# Designing a minibinder against a DUF4440 domain-containing protein

The target was a DUF4440 domain-containing protein from Bacteroidota. The site lay mainly across its β-strands and adjoining loops, and was approached by a helical minibinder of 64 residues. All structures and binding effects described here were computed rather than measured.

Target sequence: MKTLGFLCVTLLLFVSTVTAQNTVSPEDQSKIKQLIADETRAFYAKDYETWMTLYRQTPQTYFAQYEKGQLIVKDGWDALSSWATTWFNEGKKGAKPTFAREKTNFRKVNPTYVWVTFKQIKTLDGKKETSQELRIVELIKGEWKMVNHTSMPASTSSVKEELPISEKDKKPSAKSEKKQK

Starting binder sequence: MSRKLIRDLAFVFVDVFGRDGLNPAEITQWLLAMFGPEVTPEDLAEFEREVRKVYREKFPGRPV

The predicted pose of the binder on its target:
């Protein structure tokens, strides 16, 4: 009777140890989330010195985002850092946006190379802007560094911004089905 | 998804993942990872067409 109880406990312990090796650890997830937050904060604080330290500074580094409805792309650290210096020097300090990040997903490509996707909500002066985000981060000498920063508008935000919004019961008759684009 | 967004995503995809040739499985996986619940089969088909178009423009003469 007693020997059967010990065997069941032993088997349960074996099953629990196998699944942890292929995921990003909670400690690394926390460090990577901090890197993502620090990069964005430094960018909007116009803190070039901090911002540049968060990046892998090589030709493989990539940056893409929308500005005023146009995709900007900086392919390689030289292009990115040159643009960033000019942009930071041309900007002036103002109200800082806040950010919320939802549905963060980590995909471990290998132990030192991780894809991160998330929905980002930027709030500035009470106005919200939603984007779909990719980061690629690499562990270099014990520190996670940004390799790819890609920010794209969310499709639902584009549709919502183009449609009129009525606060009343709408009684428009017939044009509704294609307006869902 | 709008056509402009799909074209811009295809441009980025080729820059990031296409330099050593296209991997068809990555085309689908990438769009789904970025936009998952909002991606339709029509969006996937249009994205794949745009990726191949951008690739041919950027790397003329290479096999697709």
């Amino acid at each position: 009777m007693k020997t059967l109880g010990f065997l069941c406990v032993t088997l349960l312990l074996f099953v629990s140890t196998v699944t942890a090796q292929n995921t990003v650890s909670p400690e690394d997830q926390s460090k990577i989330k901090q890197l993502i937050a620090d990069e964005t904060r430094a960018f909007y604080a116009k803190d070039y010195e901090t911002w540049m330290t968060l990046y892998r500074q090589t030709p493989q580094t990539y940056f893409a985002q929308y500005e005023k409805g146009q995709l900007i792309v900086k392919d390689g650290w030289d292009a990115l850092s040159s643009w960033a210096t000019t942009w930071f020097n041309e900007g002036k300090k103002g109200a800082k946006p806040t950010f919320a990040r939802e549905k963060t997903n980590f995909r471990k490509v290998n132990p030192t190379y991780v894809w991160v996707t998330f929905k980002q909500i930027k709030t500035l002066d009470g106005k919200k802007e939603t984007s779909q985000e990719l980061r690629i981060v690499e562990l270099i000498k014990g520190e996670w560094k940004m390799v790819n920063h890609t920010s794209m508008p969310a499709s639902t935000s584009s549709v919502k911004e183009e449609l009129p919004i009525s606060e009343k019961d709408k009684k428009p008759s017939a044009k509704s089905e294609k307006k869902q684009k | 998804m709008s056509r402009k967004l799909i074209r811009d995503l295809a441009f980025v995809f080729v820059d990031v993942f296409g330099r050593d040739g296209l991997n068809p499985a990555e085309i689908t996986q990438w769009l789904l990872a970025m936009f998952g619940p909002e991606v339709t089969p029509e969006d996937l088909a249009e994205f794949e067409r745009e990726v191949r178009k951008v690739y041919r423009e950027k790397f003329p003469g290479r096999p697709v």

Initially, binder helix 1 lay against the target's Tyr62, Tyr66, Leu71, Val73 and Met152, while helix 2 met Arg107, Trp115 and Gln132 to Leu134. Each trial made substitutions in the best design so far, called the parent. Throughout, residues numbered up to 58 are the binder's, and higher numbers are the target's.

## The flanks of the interface

Trial 1 combined F11Q and Q29D, and ranked better. On helix 1, Phe11 had packed against the target's Val73, which glutamine only grazed. On helix 2, Asp29 turned a hydrogen bond with Arg107 into a salt bridge. Charge pairing plausibly helped, although the substitutions were not separated. Both were carried forward.

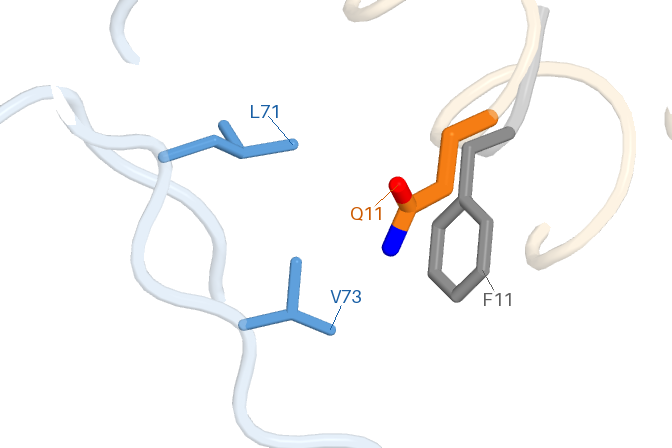
F11Q beside Leu71 and Val73, with the old side chain in gray, the new one in orange and target residues in blue. Throughout, dashed lines are the polar contacts of just the one model drawn; the text goes by what most predictions agree on, which may be fewer bonds.

With K4G and R19L, trial 2 was a far poorer predicted binder. Glycine removed the hydrogen bond from Lys4 to the target's Gly69 backbone, and leucine could not preserve the salt bridge from loop residue Arg19 to Asp75. The binder shifted and Val12 left Leu71, suggesting that one or both polar links had helped to position helix 1.

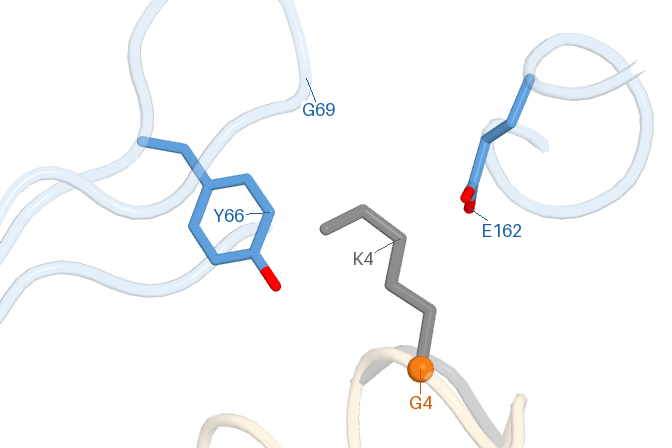
K4G with the target's Tyr66, Gly69 and Glu162.

Trial 3, G21A with E26L, ranked worse. Loop position 21 had no lasting contact before or after, whereas Leu26 on helix 2 gained packing against the target's Trp115. However, the Arg19 salt bridge disappeared, perhaps because replacing a flexible glycine altered the loop.

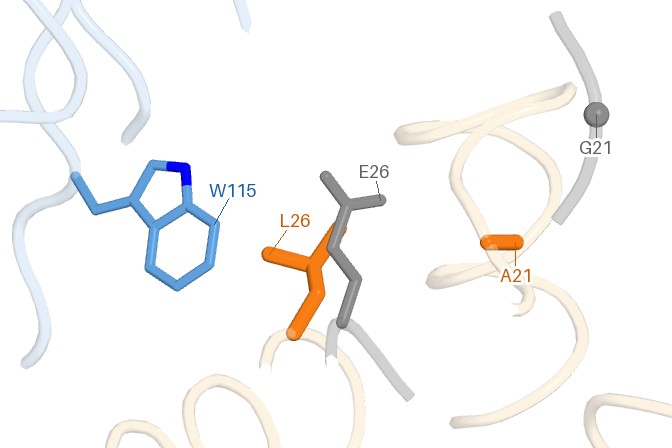
E26L and G21A with the target's Trp115.

R19K and E38K made trial 4 a much poorer predicted binder. Lys19 kept the salt bridge to Asp75, but the charge reversal on helix 2 removed the hydrogen bond from Glu38 to the target's Ser155. New packing of the binder's N-terminus on Thr156 and Val159 did not compensate, and either lysine could have been responsible.

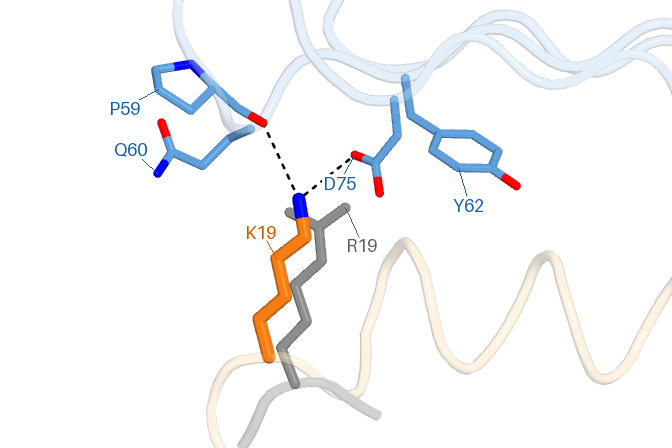
R19K with the target's Gln60, Tyr62 and Asp75.

## The inward faces of helices 1 and 2

Trial 5 introduced K4H, L9Y and D15V, and ranked far worse. In the parent, Lys4 had bonded to the Gly69 backbone, Leu9 had packed on Met152, and Asp15 had hydrogen-bonded to Tyr62. Histidine has less reach, tyrosine more bulk and valine no side-chain hydrogen bonding, but the variant could not be placed reliably enough to distinguish these effects.

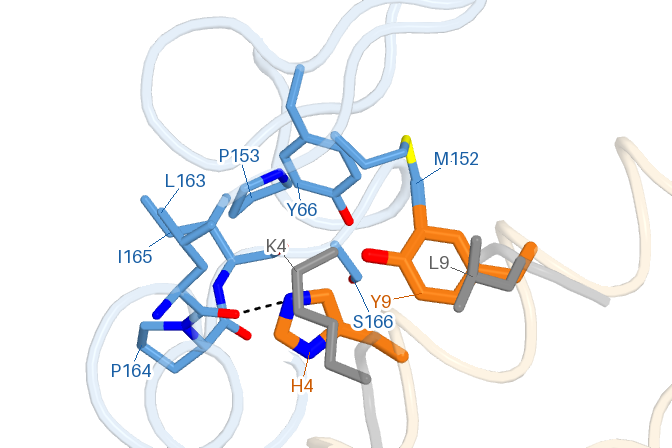
K4H and L9Y with target residues including Tyr66, Met152 and Pro153.

L9A and F17V left the ranking essentially unchanged in trial 6, and were not kept. The smaller side chains largely withdrew from the target's Met152 and from Trp115 and Ile136, respectively. The binder's Phe35 gained packing on Met152, which may have offset the loss.

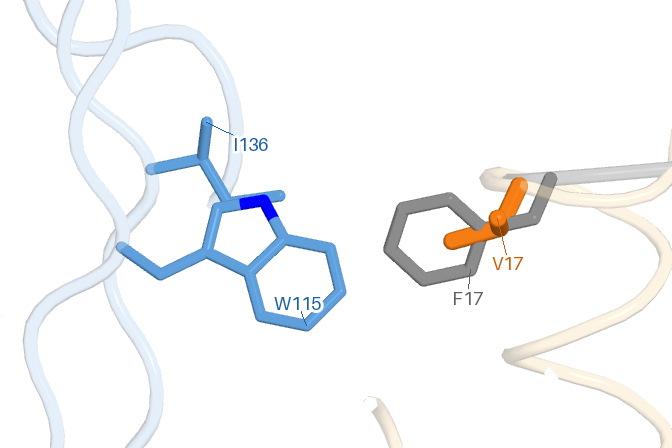
F17V with the target's Trp115 and Ile136.

Trial 7, carrying V12A, D15S and M34Q, was a far poorer predicted binder. Val12 had rested on Tyr62 and Leu71, Asp15 had bonded to Tyr62, and Met34 had lain along Gln132 to Leu134. No dependable binding arrangement emerged, possibly because hydrophobic surface had been removed from both helices at once.

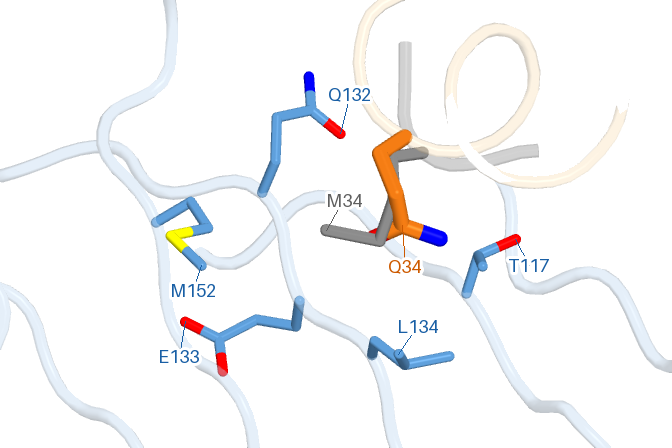
M34Q with the target's Thr117, Gln132, Glu133, Leu134 and Met152.

The pairing of D8N and D29G in trial 8 ranked far worse. Asp8 had hydrogen-bonded to the target's Tyr66, and Asp29 had paired with Arg107. The variant's position was too uncertain to assign contacts, but glycine cannot form that salt bridge and tends to destabilize helices.

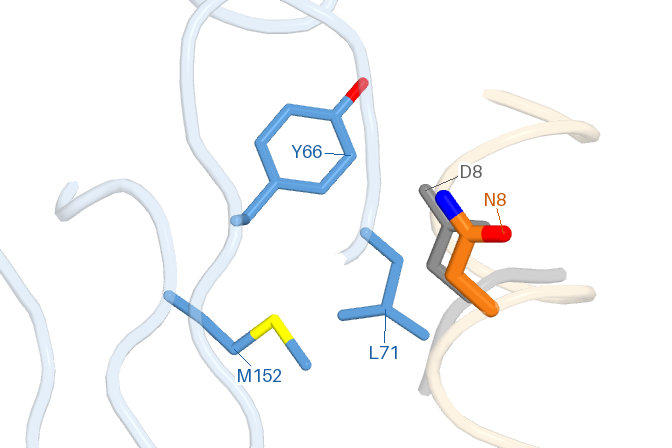
D8N with the target's Tyr66, Leu71 and Met152.

Trial 9 brought together Q11V, V12L and F35H, giving a much poorer predicted binder. Val11 lost glutamine's marginal contacts, Leu12 added Met152 to its packing on Tyr62 and Leu71, and His35 met Thr156 instead of Gln132 and Ser155. The binder moved, perhaps to accommodate leucine, and its N-terminal region gained packing on Tyr66 and Thr156 to no net benefit.

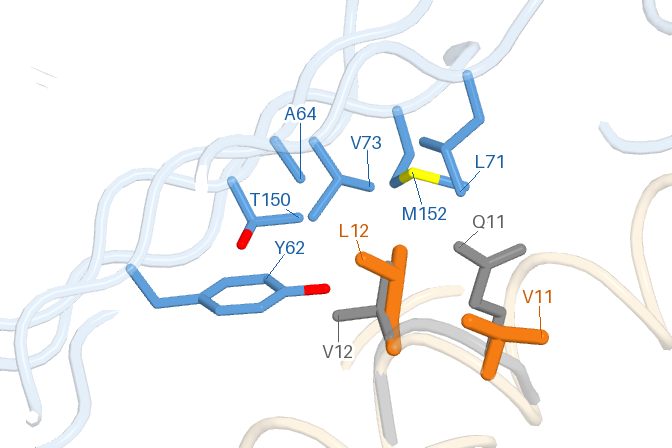
V12L and Q11V with the target's Tyr62, Ala64, Leu71, Val73, Thr150 and Met152.

After L5E and A33R, trial 10 ranked worse. Glutamate gave up the hydrophobic packing of Leu5 on the target's Met152 and Pro153. Arg33 reached further than alanine and hydrogen-bonded to Asn105, but also pressed against Arg107. Lost packing and repulsion between arginines were both plausible costs.

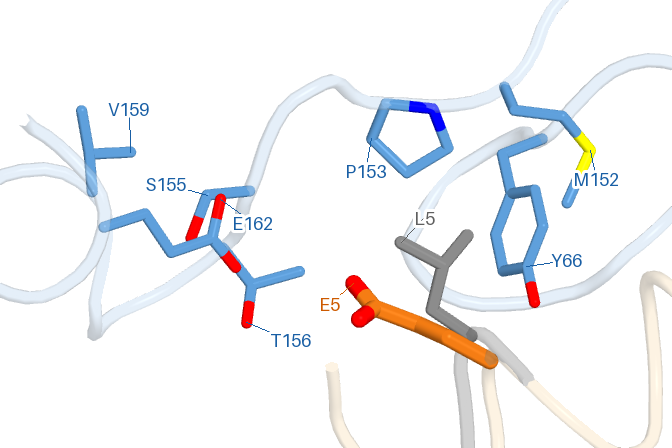
L5E with target residues including Tyr66, Met152, Pro153 and Thr156.

Trial 11, with L9V and M34T, ranked far worse. Val9 still packed on Met152, whereas Thr34 kept Gln132 but lost Glu133 and Leu134, and the binder shifted. Since position 9 had tolerated alanine in trial 6, shortening Met34 was the likelier cause, although both new residues are β-branched and ill suited to helices.

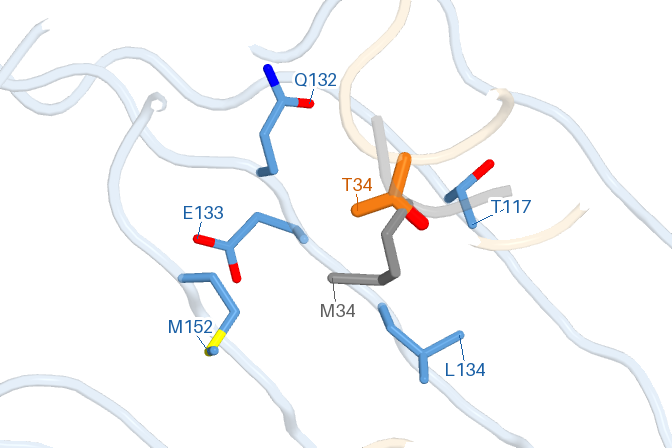
M34T with the target's Thr117, Gln132, Glu133, Leu134 and Met152.

## Contacts with the target's aromatic residues

W30F and E38D yielded a better predicted binder in trial 12. Phe30 packed on the target's Trp115 and Leu134 as tryptophan had, and Asp38 retained the hydrogen bond to Ser155. These unchanged contacts did not explain the gain. The design became the new parent.

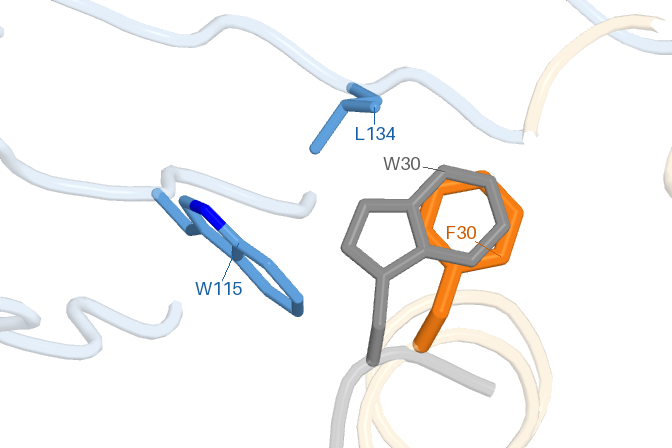
W30F with the target's Trp115 and Leu134.

Trial 13 combined R7N, L9A and D15F, and ranked far worse. Position 7 remained away from the target, and Ala9 scarcely reached Met152. Phe15 packed on Tyr62, Val73 and Asp75 but lacked the hydrogen bond to Tyr62, and the binder's Val12 lost contact with that ring. Given the earlier tolerance of L9A, D15F was the main suspect, even though it removed a negative charge near Asp75.

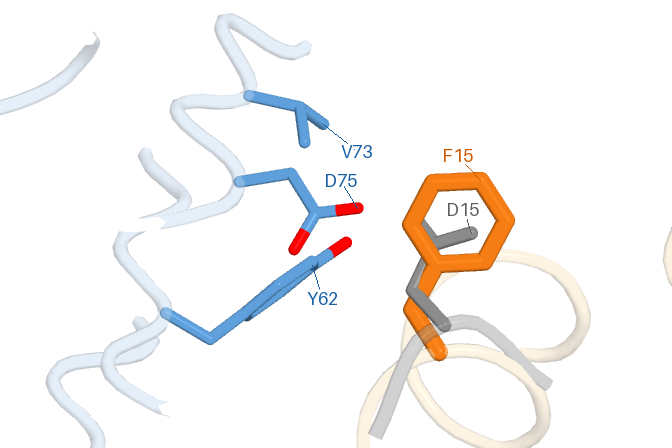
D15F with the target's Tyr62, Val73 and Asp75.

With D8N, D29Y and E42S, trial 14 was a poorer predicted binder. Asn8 kept its packing on Tyr66 and Leu71 without the hydrogen bond. Tyr29 lay against Arg107 and Trp115 but could form no salt bridge, and position 42 on helix 3 remained out of contact. The added aromatic packing apparently did not replace the polar links.

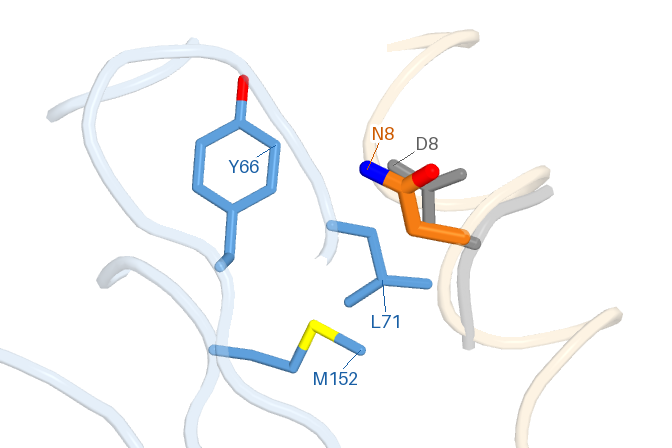
D8N with the target's Tyr66, Leu71 and Met152.

Trial 15, Q11K with E26D, ranked about level with the parent and was not adopted. Lys11, like glutamine, only skimmed the target, while Asp26 lost a faint contact with Trp115. Both positions appeared peripheral enough to accept these polar exchanges.

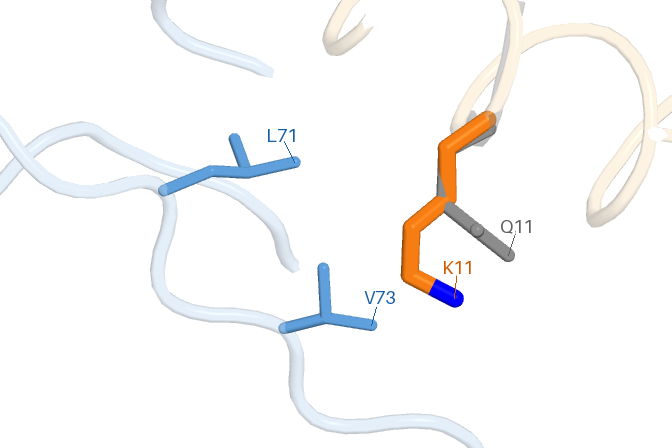
Q11K with the target's Leu71 and Val73.

## The ends of the helices

V16T, F35Y and E57R made trial 16 a better predicted binder. Thr16 exchanged valine's packing on Tyr62 for a hydrogen bond to the target's Asn148. Tyr35 stayed on Gln132, packed on Thr156 in place of Ser155, and hydrogen-bonded to the Pro153 backbone. The Met34 backbone also gained a bond to Gln132, while position 57 on helix 3 stayed clear of the target. Adding hydroxyls with little change in shape probably helped, though neither was tested alone. All three substitutions passed into the parent.

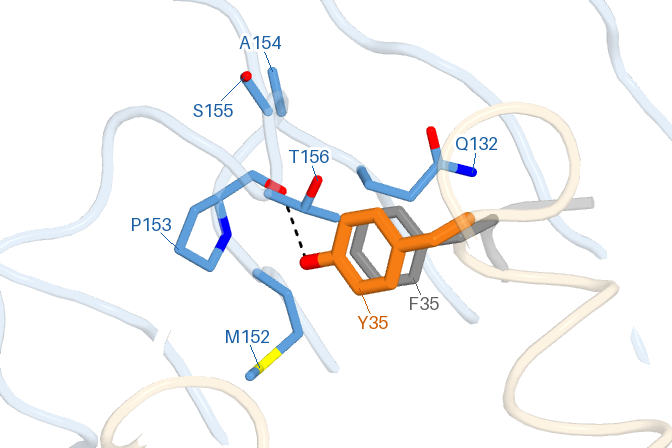
F35Y with the target's Gln132 and the stretch from Met152 to Thr156.

Trial 17, P37G with V39A, was an equivalent predicted binder and was set aside. Neither position, on helix 2 and in the following loop, held a steady target contact before or after. The binder's Leu5 gained packing on Ser155 without evident benefit.

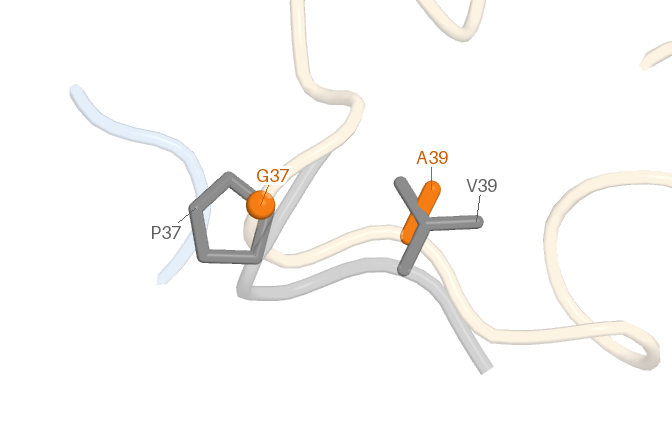
P37G and V39A, with no target residue near enough to be drawn.

D8N and D38T gave much the same ranking in trial 18, so the parent was retained. Asn8 lost Tyr66 but stayed on Leu71, which Val12 no longer packed against. Thr38 formed a hydrogen bond to Thr156, which aspartate had only brushed, and this may have balanced the losses. The tolerance of Asn8 suggested that replacing Asp29 had been the larger cost in trials 8 and 14.

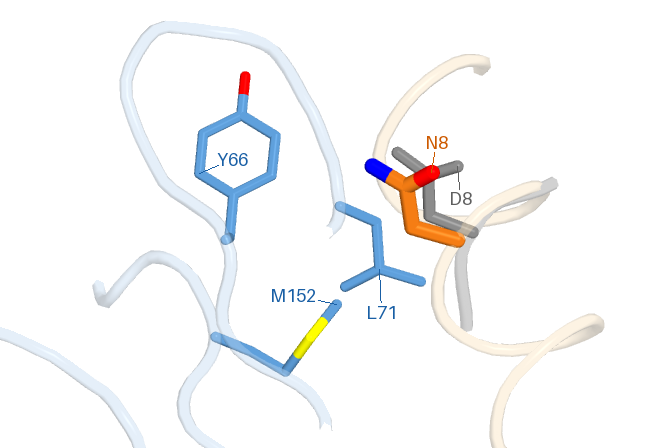
D8N with the target's Tyr66, Leu71 and Met152.

## The final interface

The best design came from trial 16 and carried F11Q, V16T, Q29D, W30F, F35Y, E38D and E57R. It ranked far better than the starting design, and its interface was predicted with confidence.

Final binder sequence: MSRKLIRDLAQVFVDTFGRDGLNPAEITDFLLAMYGPDVTPEDLAEFEREVRKVYRRKFPGRPV

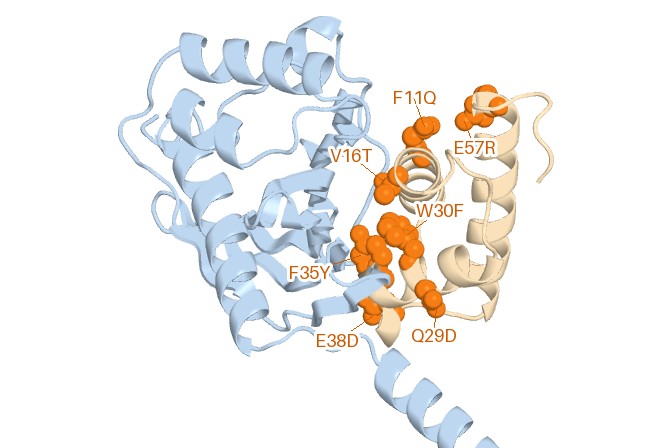
The whole final complex, with the target in pale blue, the binder in pale orange and side chains that differ from the start as orange spheres.

Because substitutions were always made in groups, preferences at individual positions remained inferences. On helix 1, the predictions favored hydrophobic Leu5 near the target's Pro153, compact Val12 against Tyr62 and Leu71, and hydrogen bonds from Lys4 to the Gly69 backbone, Asp15 to Tyr62 and Thr16 to Asn148. On helix 2, they favored an acidic residue at 29 facing Arg107, a long hydrophobic side chain at 34 across Gln132 and Leu134, and tyrosine at 35 reaching the Pro153 backbone. Phe30 and Asp38 were preferred as a pair, for unclear reasons. The target's Asp75 had a basic partner in the higher-ranked complexes, ultimately the binder's Lys58.

Positions 8, 9, 11, 17, 37 and 39 accepted some change. The predictions disfavored designs that resized Val12, replaced Asp15 or Asp29, shortened Met34, or placed a positive charge at 33 or 38. Extra packing was repeatedly insufficient when an existing polar link was lost or the binder was displaced.